The target is thioredoxin: MSAEIASSSVLQRCPSCGKQNRLKPGRLETSARCGACGTMIPAIGVPLEVDAGLFDQIVRASEAPVLVDFWAEWCGPCKMAAPEVARAAESLAGRAIVLKVDTERNGALAARYGVRAIPNFVVFQGGQPVSQRAGLMPSHELASWVASFAHPTATAQKRAP

The starting minibinder is: DEYERYVKYLRIYYDDFKKRGGKRRPPWLSDDEELVEKYDEFVRSSMRKAYELKGLDVEELDRELDRIENDEEFDRFMKRLLEKLER

None of these binders has been made or tested, so all structures and binding effects are computed predictions.

## Trial 1: Leu35→Phe

Placed in the starting design, the first parent, Leu35→Phe is predicted to be unfavorable to binding. Leu35, on the binder's second helix, rests against the target's Ala134. The variant cannot be placed reliably, perhaps because there is little room here for a ring.

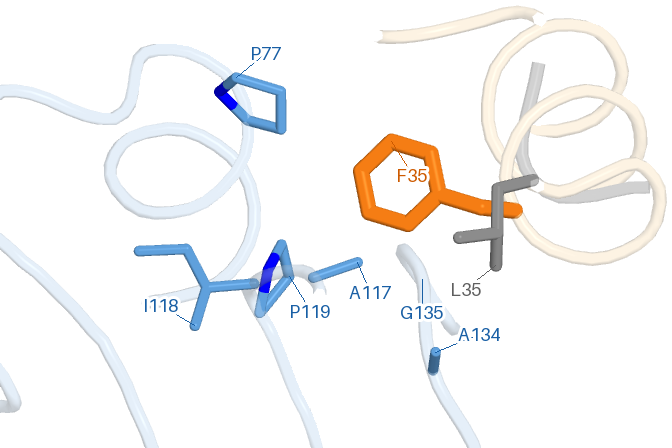
Leu35→Phe near the target's Ala117, Ala134 and Gly135, with the old side chain gray, the new one orange and target residues blue. These views use one predicted model apiece and draw its polar contacts as dashes; only those that persist from model to model count as bonds in the text.

## Trial 2: Tyr39→Lys

Following Tyr39→Lys, predicted binding is sharply reduced. Tyr39, also on the second helix, lies against the target's Pro77, Met80 and Leu136. No dependable binding mode emerges with lysine, whose flexible, charged chain is probably a poor match for that nonpolar patch.

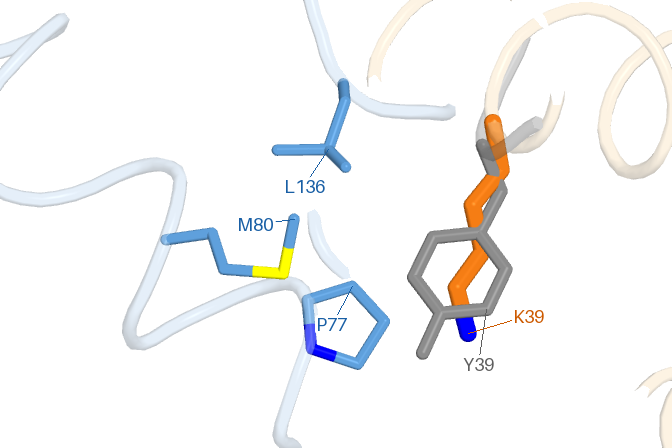
Tyr39→Lys overlaid on the parent's pose, with the target's Pro77, Met80 and Leu136.

## Trial 3: Phe42→Ala

Once Phe42→Ala is introduced, the modelled interaction weakens greatly. Phe42 sits one helical turn beyond Tyr39 and contacts the target's Met80, Glu84 and Leu136. Losing the ring presumably leaves a gap there, and the variant's placement becomes uncertain.

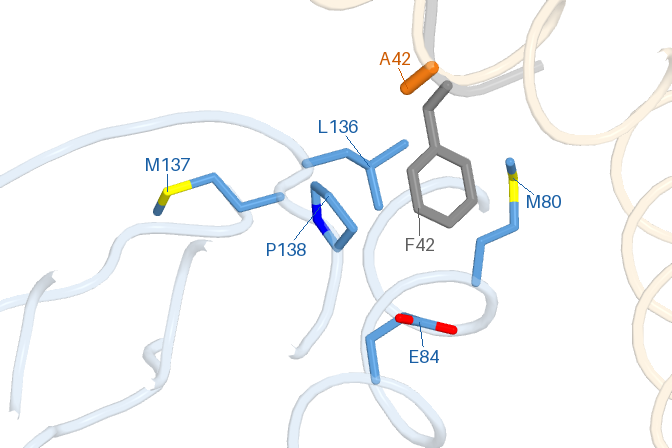
Phe42→Ala overlaid on the parent's pose, with the target's Met80, Glu84 and Leu136.

## Trial 4: Phe42→Leu

After Phe42→Leu, expected binding is much reduced, with no trustworthy complex. Leucine is still hydrophobic, so the target's Met80 and Leu136 seem to need more than a greasy neighbor, possibly the reach and flat face of the ring.

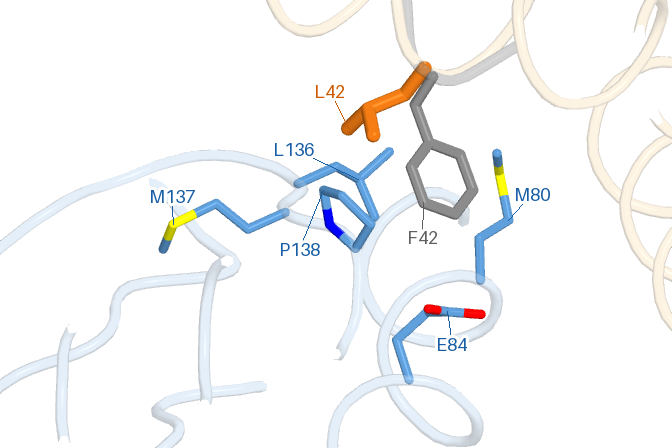
Phe42→Leu overlaid on the parent's pose, with the target's Met80, Glu84 and Leu136.

## Trial 5: Tyr39→Phe

For Tyr39→Phe, the computed verdict is strongly unfavorable. Only the hydroxyl is removed, yet the binder loses its well-defined position. Tyr39 shows no hydrogen bond to the target in the parent, so the contacts leave this loss unexplained.

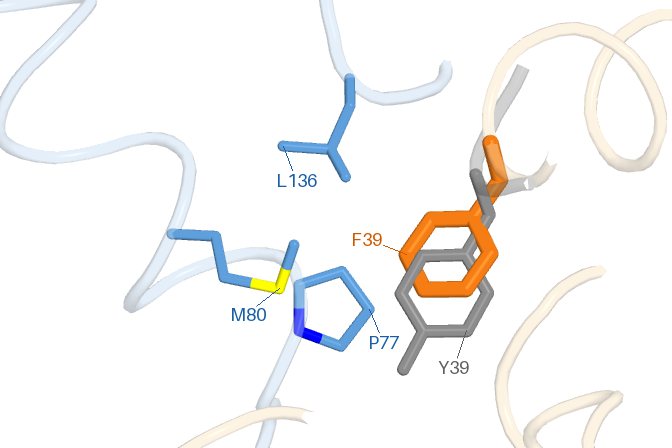
Tyr39→Phe overlaid on the parent's pose, with the target's Pro77, Met80 and Leu136.

## Trial 6: Phe42→Asn

In the Phe42→Asn variant, the binder's predicted hold is far weaker and its location unresolved. A short, polar amide probably cannot replace the ring against the target's Met80 and Leu136, whose side chains would do little to repay the cost of shedding water.

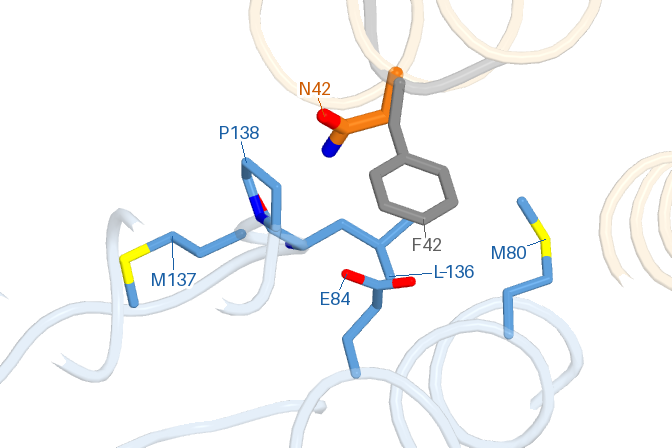
Phe42→Asn overlaid on the parent's pose, with the target's Met80, Glu84 and Leu136.

## Trial 7: Tyr9→Leu

Tyr9→Leu seems about inconsequential for predicted binding, and the parent stays. Tyr9, on the first helix, touches the target's Met80, Pro83 and Glu84 and hydrogen-bonds to Glu84. Leucine keeps only a contact with Glu84. Meanwhile the binder's Tyr13 reaches Met80 and Phe42 reaches the target's Pro138, which may compensate.

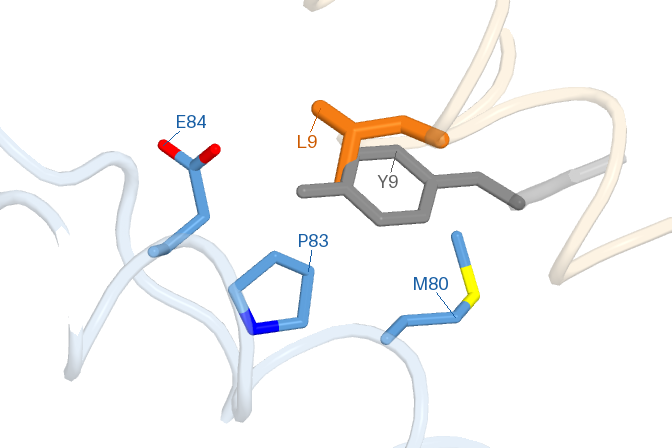
Tyr9→Leu beside the target's Met80, Pro83 and Glu84.

## Trial 8: Tyr39→Ala

Following Tyr39→Ala, computed binding drops steeply, and the arrangement of the complex is in doubt. A methyl group is unlikely to span the target's Pro77, Met80 and Leu136. Since phenylalanine also fares badly, the whole tyrosine side chain appears to matter.

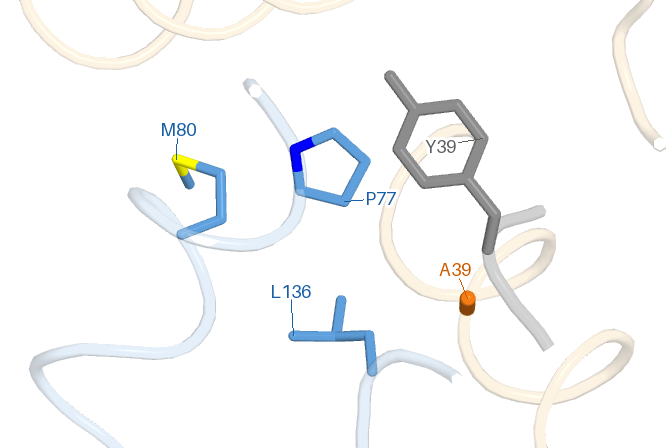
Tyr39→Ala overlaid on the parent's pose, with the target's Pro77, Met80 and Leu136.

## Trial 9: Arg5→Trp

Once Arg5→Trp is introduced, the predicted interaction weakens drastically. Arg5, on the first helix, forms a salt bridge with the target's Glu84 and lies against the target's Arg87 despite their like charges. Tryptophan yields no reliable placement, possibly because it gives up the ion pair and brings bulk to a charged site.

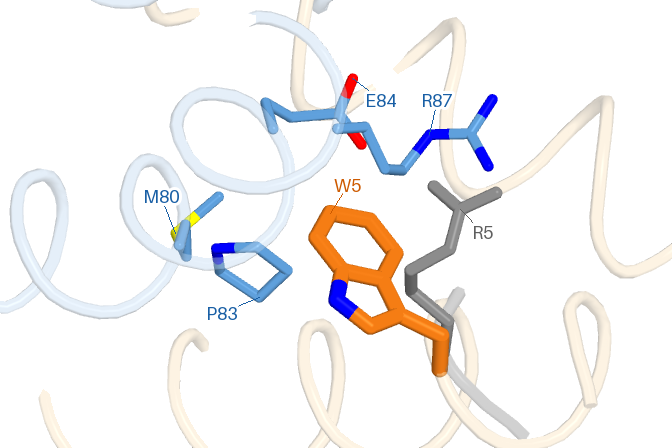
Arg5→Trp overlaid on the parent's pose, with the target's Glu84 and Arg87.

## Trial 10: Phe42→Val

Modelled binding after Phe42→Val is much reduced, without a settled binding mode. Valine likely falls short of the ring's contacts with the target's Met80, Glu84 and Leu136, and its branching near the backbone is less suited to a helix.

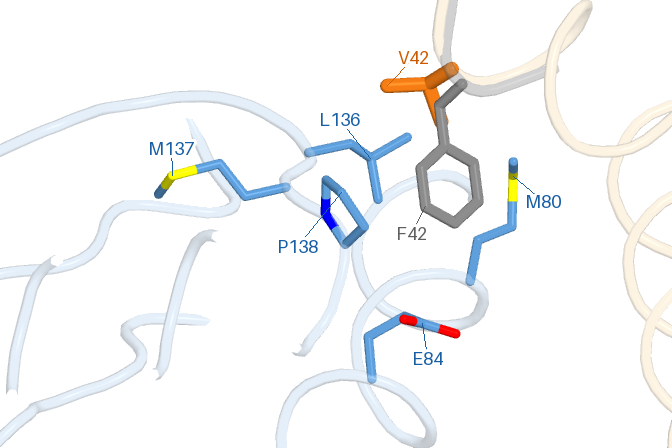
Phe42→Val overlaid on the parent's pose, with the target's Met80, Glu84 and Leu136.

## Trial 11: Phe42→Tyr

Looking at Phe42→Tyr, the predicted verdict is heavily unfavorable. The ring remains, but the binder cannot be positioned with any certainty. The space by the target's Met80 and Leu136 may not accommodate a hydroxyl's extra length or polarity.

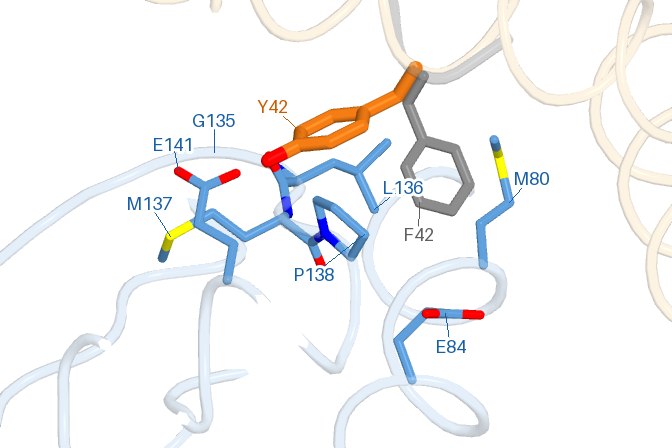
Phe42→Tyr overlaid on the parent's pose, with the target's Met80, Glu84, Leu136 and Pro138.

## Trial 12: Trp28→Glu

In the Trp28→Glu variant, the binder's predicted hold is stronger, and this becomes the parent. Trp28, in a loop, touches only the target's Pro77. Glu28 contacts Cys75, Pro77 and Ile118, hydrogen-bonds to the backbone of Gly76, and makes a main-chain hydrogen bond with Ile118. The slimmer, polar residue apparently lets the loop settle against exposed target backbone.

Elsewhere, the binder's Tyr13 replaces Tyr9 against the target's Met80, while Asp16 meets Gly76 and Pro26 meets Pro77.

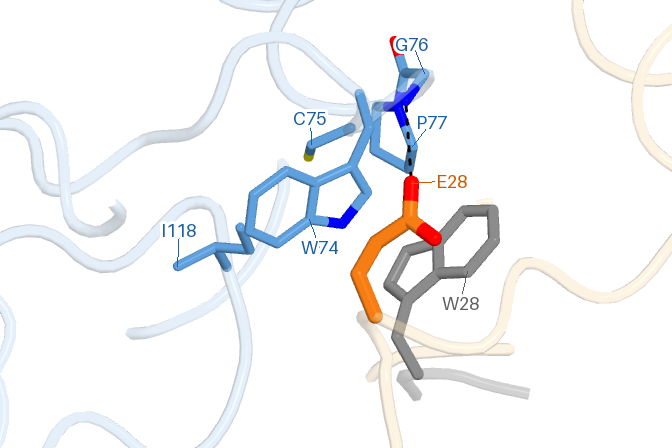
Trp28→Glu beside the target's Cys75, Gly76, Pro77 and Ile118.

## Trial 13: Phe42→His

In the new parent, Phe42→His is predicted to be very unfavorable to binding. Phe42 now touches the target's Pro138 as well as Met80, Glu84 and Leu136. Histidine gives no credible complex, and its smaller, polar ring presumably suits this mostly nonpolar site poorly.

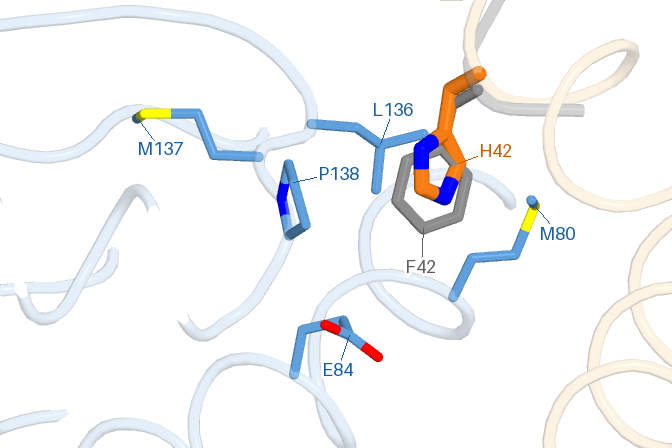
Phe42→His overlaid on the parent's pose, with the target's Met80, Glu84, Leu136 and Pro138.

## Trial 14: Leu35→Lys

Following Leu35→Lys, expected binding is greatly reduced and the binder's position is unclear. Leucine's contact is the target's small, nonpolar Ala134. A long, charged chain may be hard to fit there, and the target's nearby Arg116 could repel it.

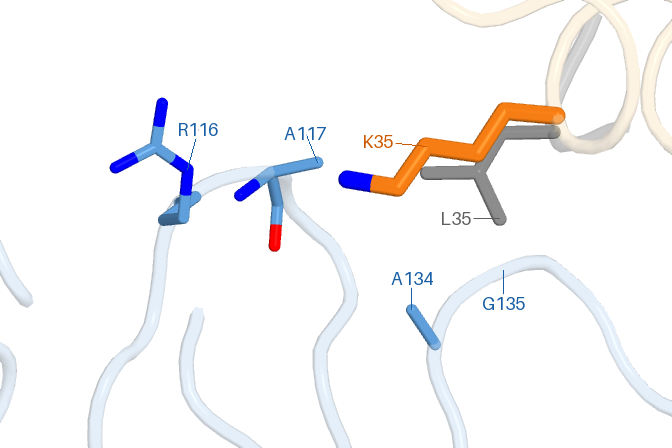
Leu35→Lys overlaid on the parent's pose, with the target's Arg116, Ala117 and Ala134.

## Trial 15: Lys38→Arg

Once Lys38→Arg is introduced, the computed interaction strengthens, and the substitution is carried forward. Lys38, on the second helix, hydrogen-bonds to the backbone of the target's Ala134, whereas Arg38 only grazes Ala134, Leu136 and Met137. The binder's Tyr9 returns to the target's Met80 in place of Tyr13, and Asp16 leaves Gly76. These contacts offer no clear reason for the gain.

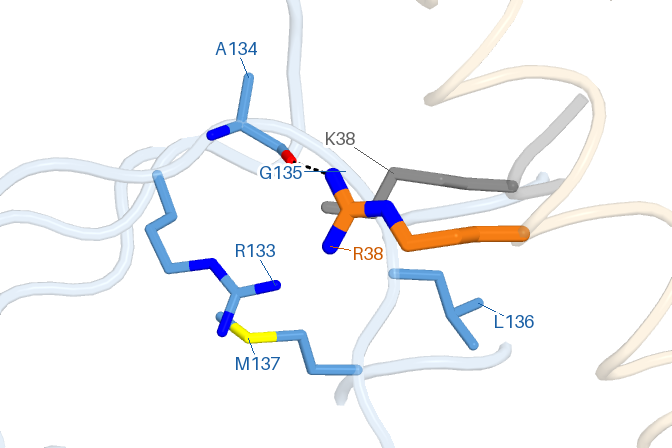
Lys38→Arg beside the target's Ala134, Leu136 and Met137.

## Trial 16: Ile12→Met

After Ile12→Met, predicted binding is reduced. Both side chains reach from the first helix to the target's Lys79 and Met80. However, the binder's Tyr13 again displaces Tyr9 at Met80, and Glu28 loses its contact and main-chain hydrogen bond with the target's Ile118. The longer methionine may shift the binder enough to loosen that loop.

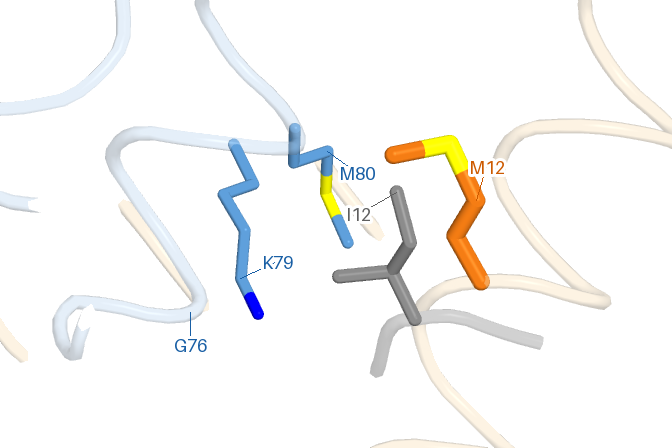
Ile12→Met beside the target's Gly76, Lys79 and Met80.

## Trial 17: Glu28→Phe

For Glu28→Phe, the modelled verdict is unfavorable. Phenylalanine keeps the parent's contacts with the target's Trp74 and Pro77, but loses Cys75, Ile118 and both backbone hydrogen bonds. As with tryptophan, a ring seems to keep the loop from seating closely.

The binder's Tyr13 and Asp16 regain their contacts, but Leu29, Tyr39 and Phe42 part from the target's Pro77, Met80 and Pro138, respectively.

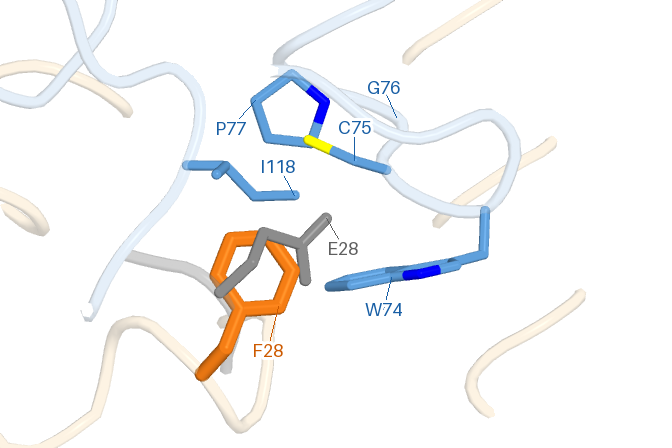
Glu28→Phe beside the target's Trp74, Cys75, Gly76, Pro77 and Ile118.

## Trial 18: Leu35→Ala

In the Leu35→Ala variant, the binder's expected hold is stronger, and the substitution is kept. Leucine touches the target's Ala134 and Gly135 in the parent, and alanine only Ala134. Yet the binder's Ser30 now meets the target's Ala117, and Tyr13 meets Met80. Taken with the phenylalanine and lysine results, this suggests that a small side chain lets the surfaces fit together better.

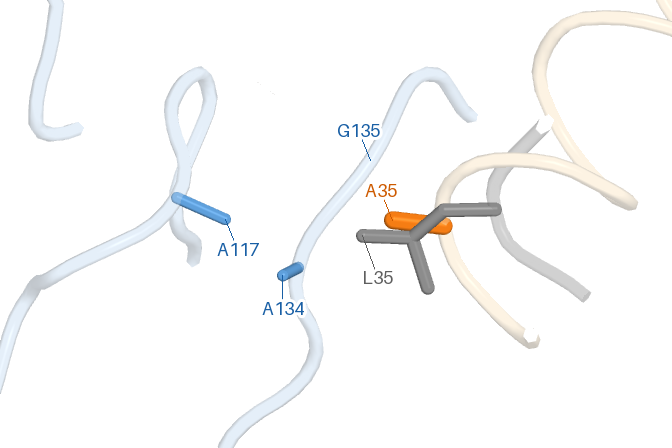
Leu35→Ala beside the target's Ala117, Ala134 and Gly135.

## What this target wants from a binder

The best design combines Trp28→Glu, Lys38→Arg and Leu35→Ala, and is predicted to bind far better than the start, with a reliably modelled interface: DEYERYVKYLRIYYDDFKKRGGKRRPPELSDDEEAVERYDEFVRSSMRKAYELKGLDVEELDRELDRIENDEEFDRFMKRLLEKLER

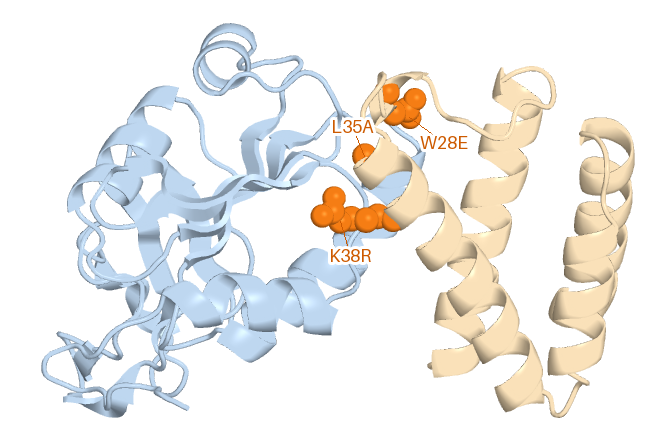
The final complex, with the target pale blue, the binder pale orange and side chains that differ from the start as orange spheres.

The predictions favor a core of binder Tyr39 and Phe42 over the target's Pro77, Met80, Leu136 and Pro138. Every replacement tried is very costly, even exchanging tyrosine and phenylalanine.

On the first helix, they favor Arg5 paired with the target's Glu84, and isoleucine over methionine at position 12. Position 9 tolerates leucine, at least in the starting design.

In the binder's loop, they favor Glu28, which hydrogen-bonds to the target's backbone at Gly76 and Ile118. Nearby, the binder's Asp31 forms a salt bridge with the target's Arg116 in the final model, though no trial tests it.

Opposite the target's Ala134, they favor a small residue at binder position 35 and arginine at 38. In the final model, Arg38 hydrogen-bonds to the Ala134 backbone and touches Gly135 and the like-charged Arg133.

The predicted liabilities to avoid are tryptophan at position 5, aromatic rings at 28, bulk or positive charge at 35, and changes to the aromatic core.